# A nanobody against a bacterial VRR-NUC domain

Let's begin with an arginine. It sits on a helix near the end of our target, a bacterial VRR-NUC domain-containing protein, with a tyrosine one turn away.

Here is the target: MLESKIEAKVTEYAKKQGLLVYKFTSPNNKGVPDRIFIYKGNVFFIEFKSARGRFSKLQKFTIEQIKNNSIAVYTVRNVQHGIRIIKNYVDREKLY

And our starting nanobody: QVQLQESGGGLVQPGGSLRLSCAASGLTGRIFAASWYRQAPGKERELVATTNALRGTTQYADSVKGRFTISRDNAKNTVSLQMNSLKPEDTAVYYCNLGAHERDGSEMYWGQGTQVTVSS

In silico complex, binder last:
């Protein structure tokens, strides 16, 4: 499945669950993850890749910096994986 | 590969106690979140306890509040669920779920499950 189709389906699911989802860009750093997800005090990123997609050096460095600041960056290579991540956040917030 | 294995399940009488443990092997990064789910026969999987180091909060399902305690041992990369005053309604397969910051990105992992049976 094309990377863009994976991204579209996961984004659609997340929005239906009530998450805010934005395309994420940084003018000074092209290595930032594809999308930011916001849900009830949780902030995380997803980088979408095809099954065999590779990371650039700048992407690897940027993802490491974000993780070192305690923000999750998930790599999603298929729709079901992305949906499982979103569902986990939704499930955890049901206890509030 | 990361593998999660639950242990500590078994058969116990009502009012008894069990301590579940979840051990992660092959983990290259740090755990930032931990949860316990359970699934009884014919029912949907439900979240019973969750903790997130960044939010500094631990939450429990109403059905287990005051009886169950989730804890973490960061040095051993383990998560535990202390279950006291067990009831027949607590009978289920218990699963751990861990969120971790790995070298190649963040990931959520599920264990294989451990059976807890509360019966007289």

That arginine is the target's Arg92; we number sequentially along each chain, without an antibody scheme. Every structure and binding effect here is computed, not measured. Mutations are always in the nanobody, and the partners they touch are the target's. Each mutant is built on the best design so far, the baseline.

## L54R/Q59W

In CDR2, Leu54 rests against the target's Ser70, and Gln59 against Leu95 and Tyr96. Carrying L54R/Q59W, the binder is predicted to attach far less firmly. No reliable pose emerges, so we can only suspect that the larger side chains fit poorly.

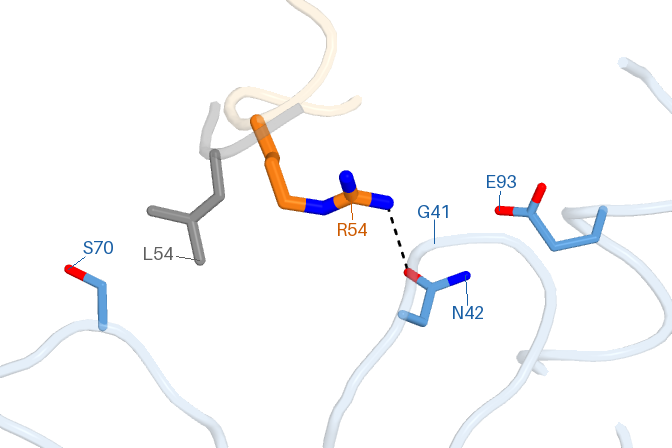
L54R near target Gly41, Asn42, Ser70 and Glu93, with the old side chain gray, the new one orange and target residues blue. Only one of the repeated predictions is pictured each time, with dashes for its possible hydrogen bonds; the description keeps to bonds found in a majority of the models.

## R55K/G99D

Arg55 in CDR2 hydrogen-bonds to the target's Lys40 backbone, pairs with Glu93 and touches Tyr96. Gly99 in CDR3 has no steady partner. This mutant's predicted affinity comes out ahead, making it our baseline. Lys55 keeps Lys40 and Glu93, trading Tyr96 for Gly41. Asp99 hydrogen-bonds to Tyr74 and forms a salt bridge with Arg92. That new charge pair plausibly helps, though the mutations arrive together.

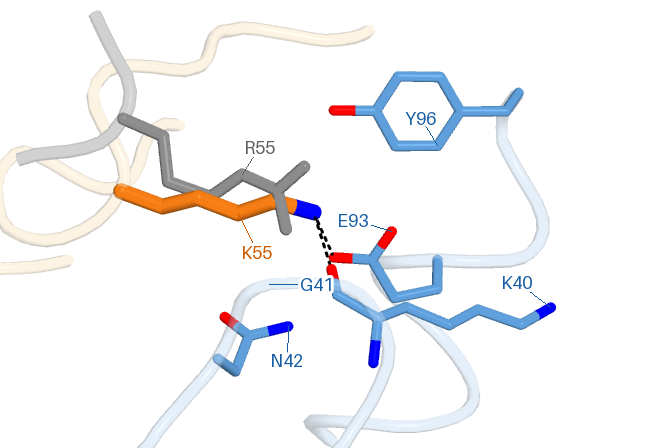
R55K among target Lys40, Gly41, Glu93 and Tyr96.

## K55R/G105P

Lys55 holds the target's Lys40 and Glu93, while Gly105 in CDR3 grazes Ile63, Lys67 and Val73. Once K55R/G105P is in, expected affinity is much lower. Arg55 keeps Glu93 but misses Lys40, and Pro105 finds no steady partner. Neighboring Ser106 loses packing against the target's Val73, so proline may distort the loop.

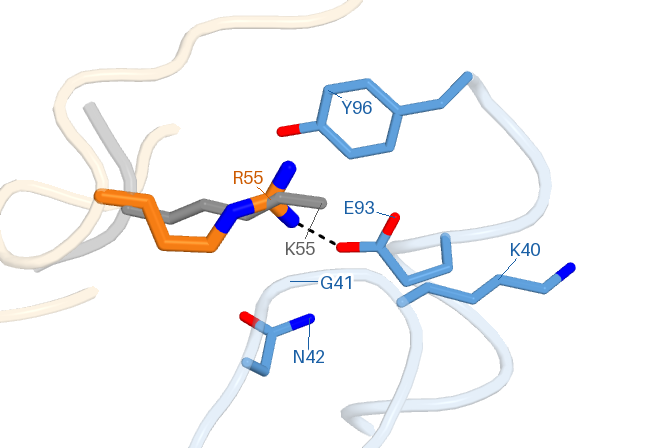
K55R beside target Lys40, Asn42, Glu93 and Tyr96.

## S35R/D99V

Ser35 in CDR1 brushes the target's Arg92, which Asp99 engages along with Tyr74. Per the model, binding moves sharply downward, and the pose becomes uncertain. Removing a negative charge and adding a positive one near Arg92 is a likely explanation.

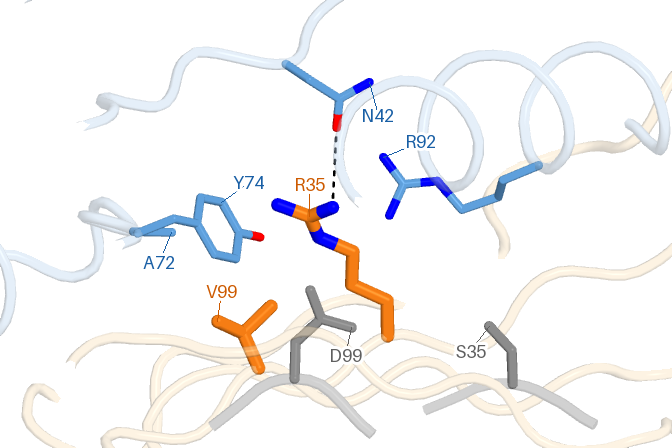
D99V and S35R near target Tyr74 and Arg92.

## A33I

Ala33 in CDR1 only just reaches the target's Arg92. Here's what A33I does: it raises predicted affinity, and we carry it forward. Ile33 nestles against Tyr89 and Arg92. This lone mutation earns the credit, probably by filling space beside the ring and the arginine's hydrocarbon stem.

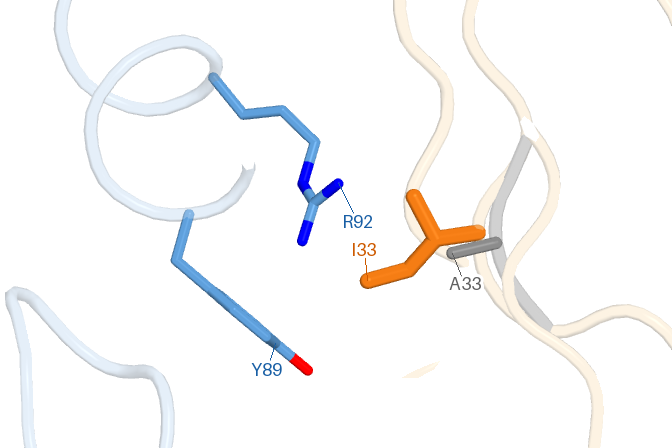
A33I with target Tyr89 and Arg92.

## R103Q/D104E

In CDR3, Arg103 skims the target's Glu64 and Lys67, and Asp104 skims Ile63 and Thr75. This mutant should, by prediction, attach about as firmly, so the baseline stands. Gln103 stays peripheral. Glu104 reaches Phe55 and forms a salt bridge with Lys60, yet these contacts bring no clear gain.

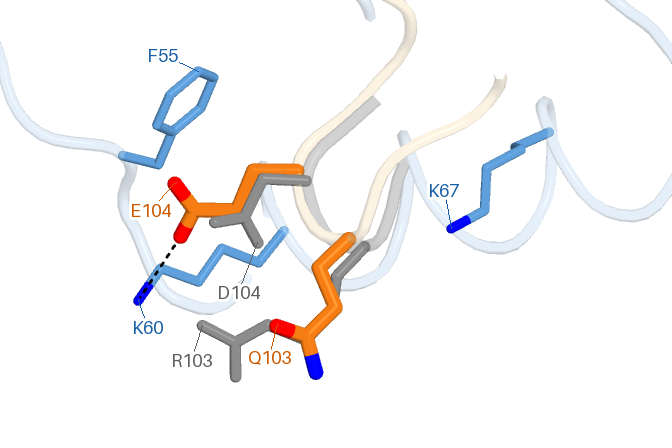
D104E and R103Q near target Phe55, Lys60 and Lys67.

## K55H/D99E

Back to Lys55, at the target's Lys40 and Glu93, and Asp99, at Tyr74 and Arg92. Computed affinity comes out far behind the baseline. Glu99 preserves the aspartate's contacts, but His55 merely touches Asn42. Short and mostly neutral, histidine is the likelier culprit, although the longer glutamate may also shift the fit.

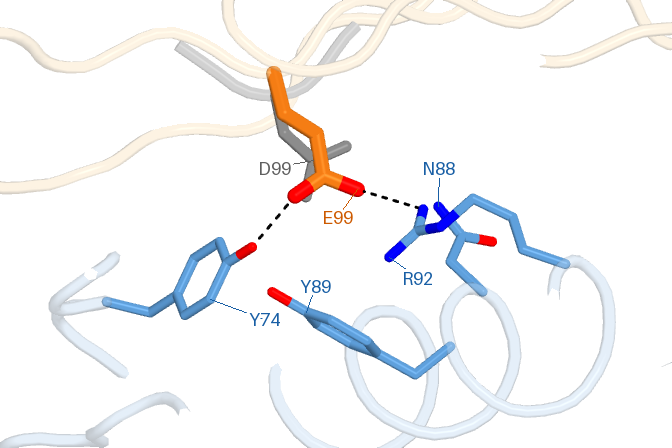
D99E near target Tyr74, Tyr89 and Arg92.

## N97S/R103D

Asn97 in CDR3 hydrogen-bonds to the target's Asn88, while Arg103 lies lightly by Glu64 and Lys67. With N97S/R103D in place, predicted affinity is essentially unchanged, and we keep the baseline. Ser97 gives up its bond, and the Asp103 backbone gains one to Lys67. Either these offset each other or neither matters much.

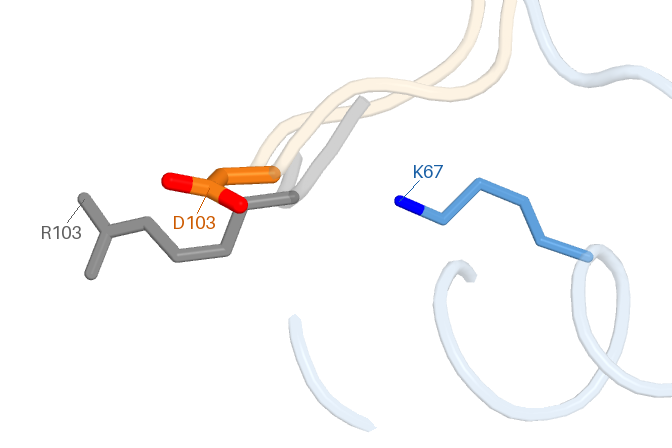
R103D beside target Lys67.

## H101D/M108Y

In CDR3, His101 leans on the target's Lys67, and Met108 on Arg84 and Ile85. Modelled binding moves upward, giving us a new baseline. Asp101 stays against Lys67, where negative charge may suit. Tyr108 extends its reach to His81, perhaps because a broad ring covers that helix better. Elsewhere, the nanobody's Phe32 gains the target's Tyr74, while Asn97 loses its bond to Asn88. We cannot divide the credit.

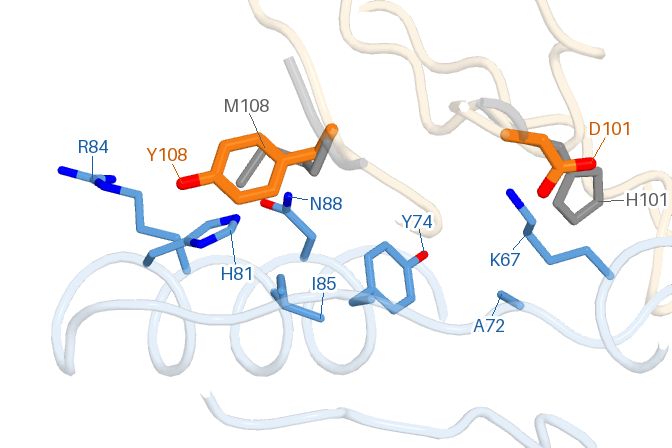
M108Y and H101D with target Lys67, His81, Arg84 and Ile85.

## D99G/D104V

Asp99 engages the target's Tyr74 and Arg92; Asp104 now touches Phe55 and bonds through its backbone to Thr75. What does this pair do? It greatly lowers predicted affinity. Val104 meets Phe55, Lys60 and Ile63 but drops the Thr75 bond, and Gly99 holds nothing steadily. Losing the Arg92 salt bridge probably outweighs the added packing.

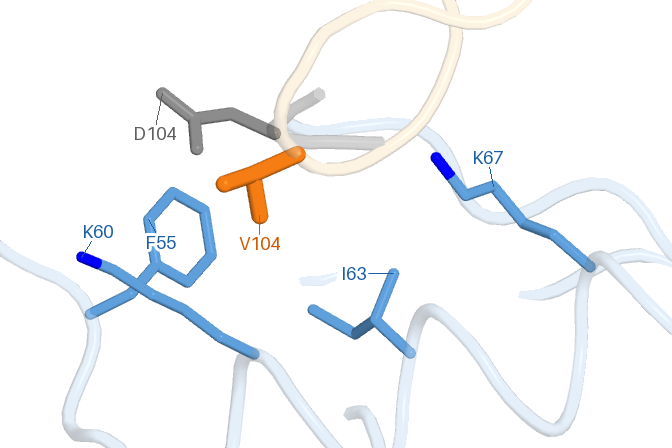
D104V among target Phe55, Lys60 and Ile63.

## R103I/D104E

Arg103 still grazes the target's Glu64 and Lys67, with Asp104 at Phe55 and Thr75. Carrying R103I/D104E, the binder is expected to hold about equally well, so neither mutation is kept. Ile103 hardly meets Lys67; Glu104 retains its partners and adds a salt bridge to Arg77. Exposure to water may make that bridge worth little.

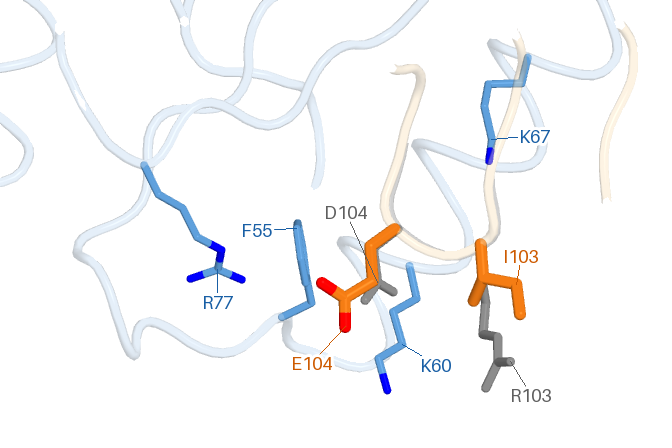
D104E and R103I near target Phe55, Lys67 and Arg77.

## F32H/T57V

Phe32 in CDR1 covers the target's Ala72 and Tyr74, and Thr57 in CDR2 hydrogen-bonds to Tyr96. Predicted affinity falls far behind. His32 keeps only Ala72, and Val57, lacking a hydroxyl, lets go of Tyr96. Either loss could be responsible.

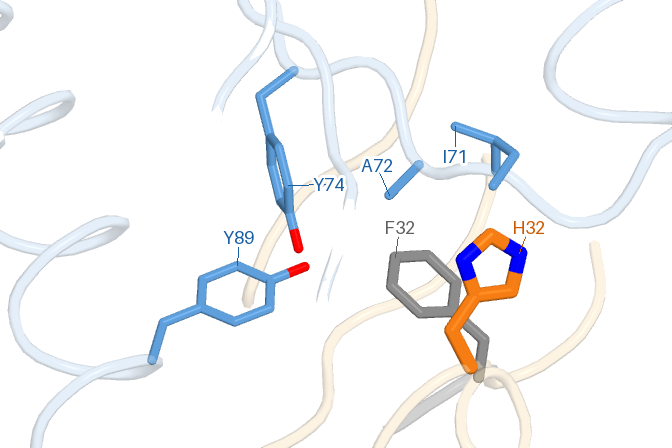
F32H beside target Ala72 and Tyr74.

## T50D/K55H

In CDR2, Thr50 lies against the target's Arg92, and Lys55 links Lys40 and Glu93. Once these mutations are in, computed affinity is far lower. Asp50 gains a salt bridge to Arg92 and a hydrogen bond to Tyr96. His55 bonds to the Gly41 backbone but again abandons Lys40 and Glu93, making it the recurring suspect.

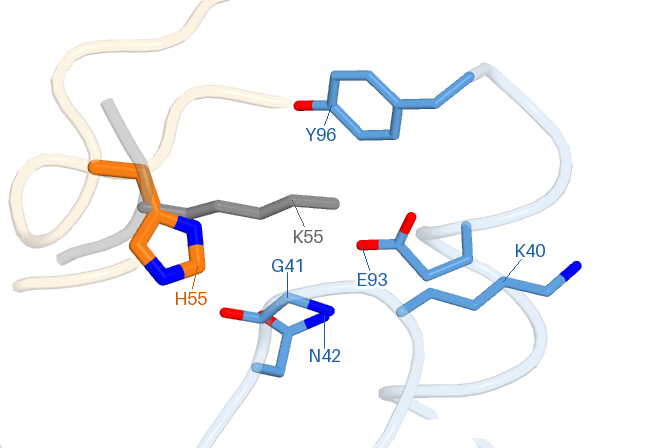
K55H near target Lys40, Gly41, Asn42 and Glu93.

## G105Y

Gly105 brushes the target's Ile63, Lys67, Val73 and Thr75. Per the model, binding moves neither clearly up nor down, and the baseline stays. Tyr105 settles against Thr75, while the nanobody's Asp104 loses its backbone bond there. Apparently this position has room for bulk but little to gain from it.

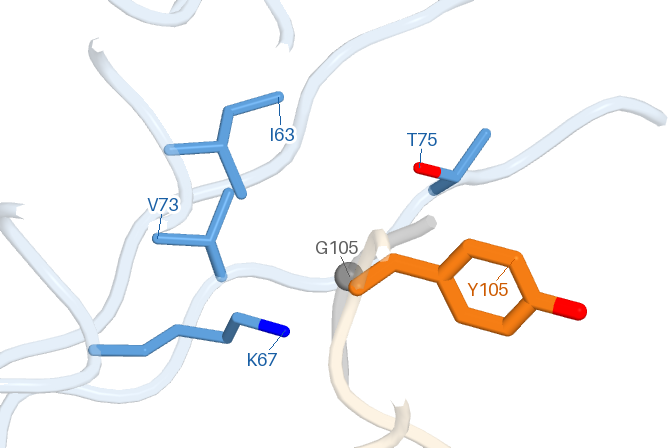
G105Y among target Ile63, Lys67, Val73 and Thr75.

## N97Y

Asn97 now makes only glancing contact with the target's Asn88 and Arg92. Here's the prediction for N97Y: it cuts affinity steeply. Tyr97 touches and hydrogen-bonds to Asn88, while the nanobody's Phe32 loses Tyr74. That loss also accompanied G105Y, so the contacts don't explain the drop. Since serine was tolerated here, crowding is one possibility.

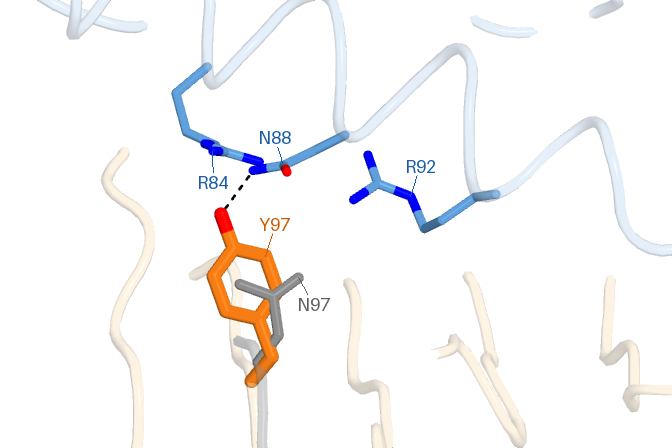
N97Y near target Arg84, Asn88 and Arg92.

## L54E/D99Y

Leu54 meets the target's Ser70, and Asp99 holds Tyr74 and Arg92. This mutant is predicted to attach much more weakly, with no trustworthy pose. Tyrosine cannot supply the charge that paired with Arg92, though replacing leucine may hurt too.

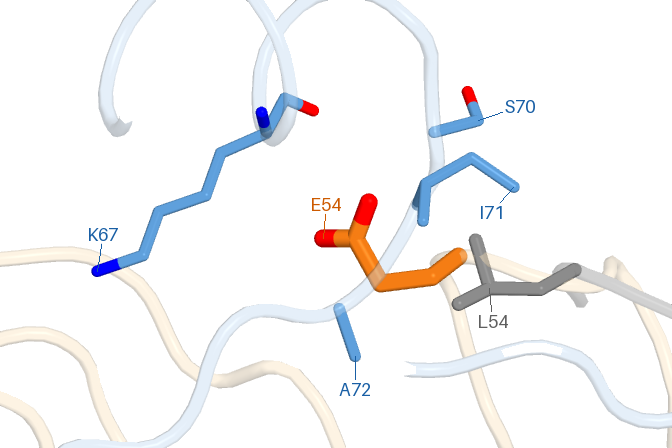
L54E near target Lys67, Ser70 and Ala72.

## R30Y

Arg30 in CDR1 just grazes the target's Lys67. Modelled affinity comes out roughly even, and the baseline remains. Tyr30 finds no lasting contact, which suggests this position lies outside the working interface.

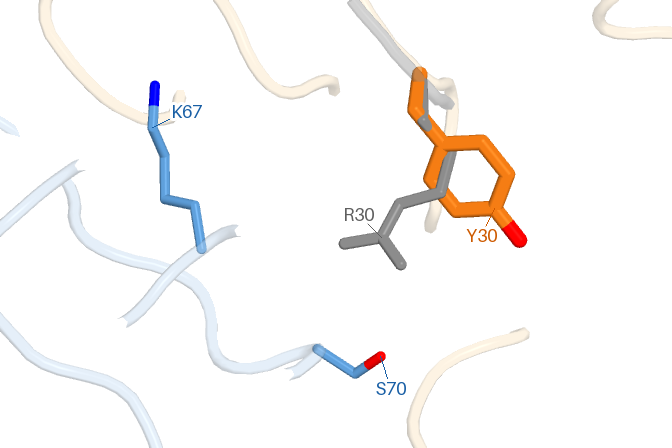
R30Y near target Lys67 and Ser70.

## I33F/S106V

Ile33 fits against the target's Tyr89 and Arg92. Ser106 in CDR3 lies along Ala72, Val73 and Tyr74, bonding to the Val73 backbone through its own backbone and hydroxyl. With I33F/S106V, predicted affinity is much lower. Phe33 keeps the same partners, and Val106 loses only the hydroxyl's bond. That bond may be important, or the larger ring may displace its neighbors.

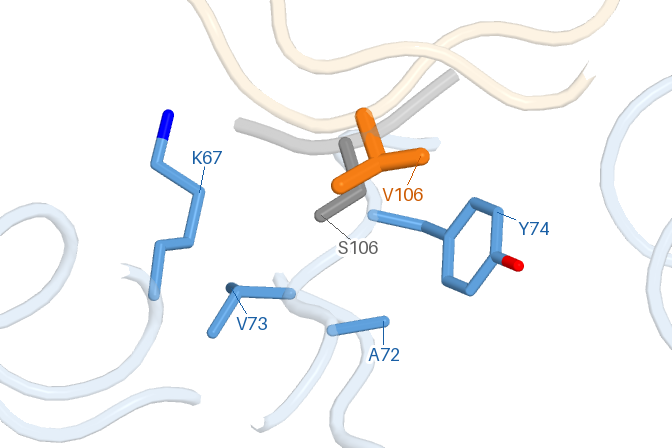
S106V along target Ala72, Val73 and Tyr74.

## What this target wants

Our best design carries A33I/R55K/G99D/H101D/M108Y. It is predicted to bind far better than the start, with a confidently modelled interface.

Its sequence is: QVQLQESGGGLVQPGGSLRLSCAASGLTGRIFIASWYRQAPGKERELVATTNALKGTTQYADSVKGRFTISRDNAKNTVSLQMNSLKPEDTAVYYCNLDADERDGSEYYWGQGTQVTVSS

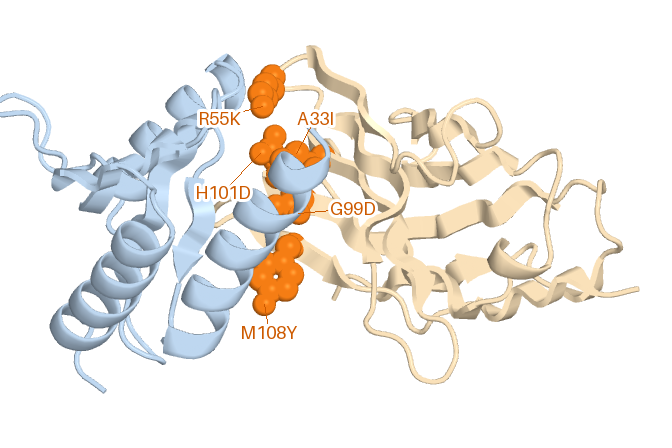
The final complex, with the target pale blue, the nanobody pale orange and side chains that differ from the start as orange spheres.

So, back to the target's Arg92. The predictions favor surrounding it with a medium hydrophobic side chain at nanobody position 33, which also reaches Tyr89, and an aspartate at 99, which also bonds to Tyr74. They favor lysine at 55 for the target's Lys40 backbone and Glu93, and tyrosine at 108 against His81, Arg84 and Ile85, accompanied by aspartate at 101 near Lys67.

They also support keeping the nanobody's aromatic Phe32, its hydrophobic Leu54, and the hydroxyls of Thr57 and Ser106, though each was changed only in a pair. Positions 30 and 103 look permissive, and glutamate at 104 adds salt bridges without predicted benefit.

The predictions argue against tyrosine at 97 and, from paired mutations, against histidine at 55, proline at 105, arginine at 35 and giving up the acid at 99.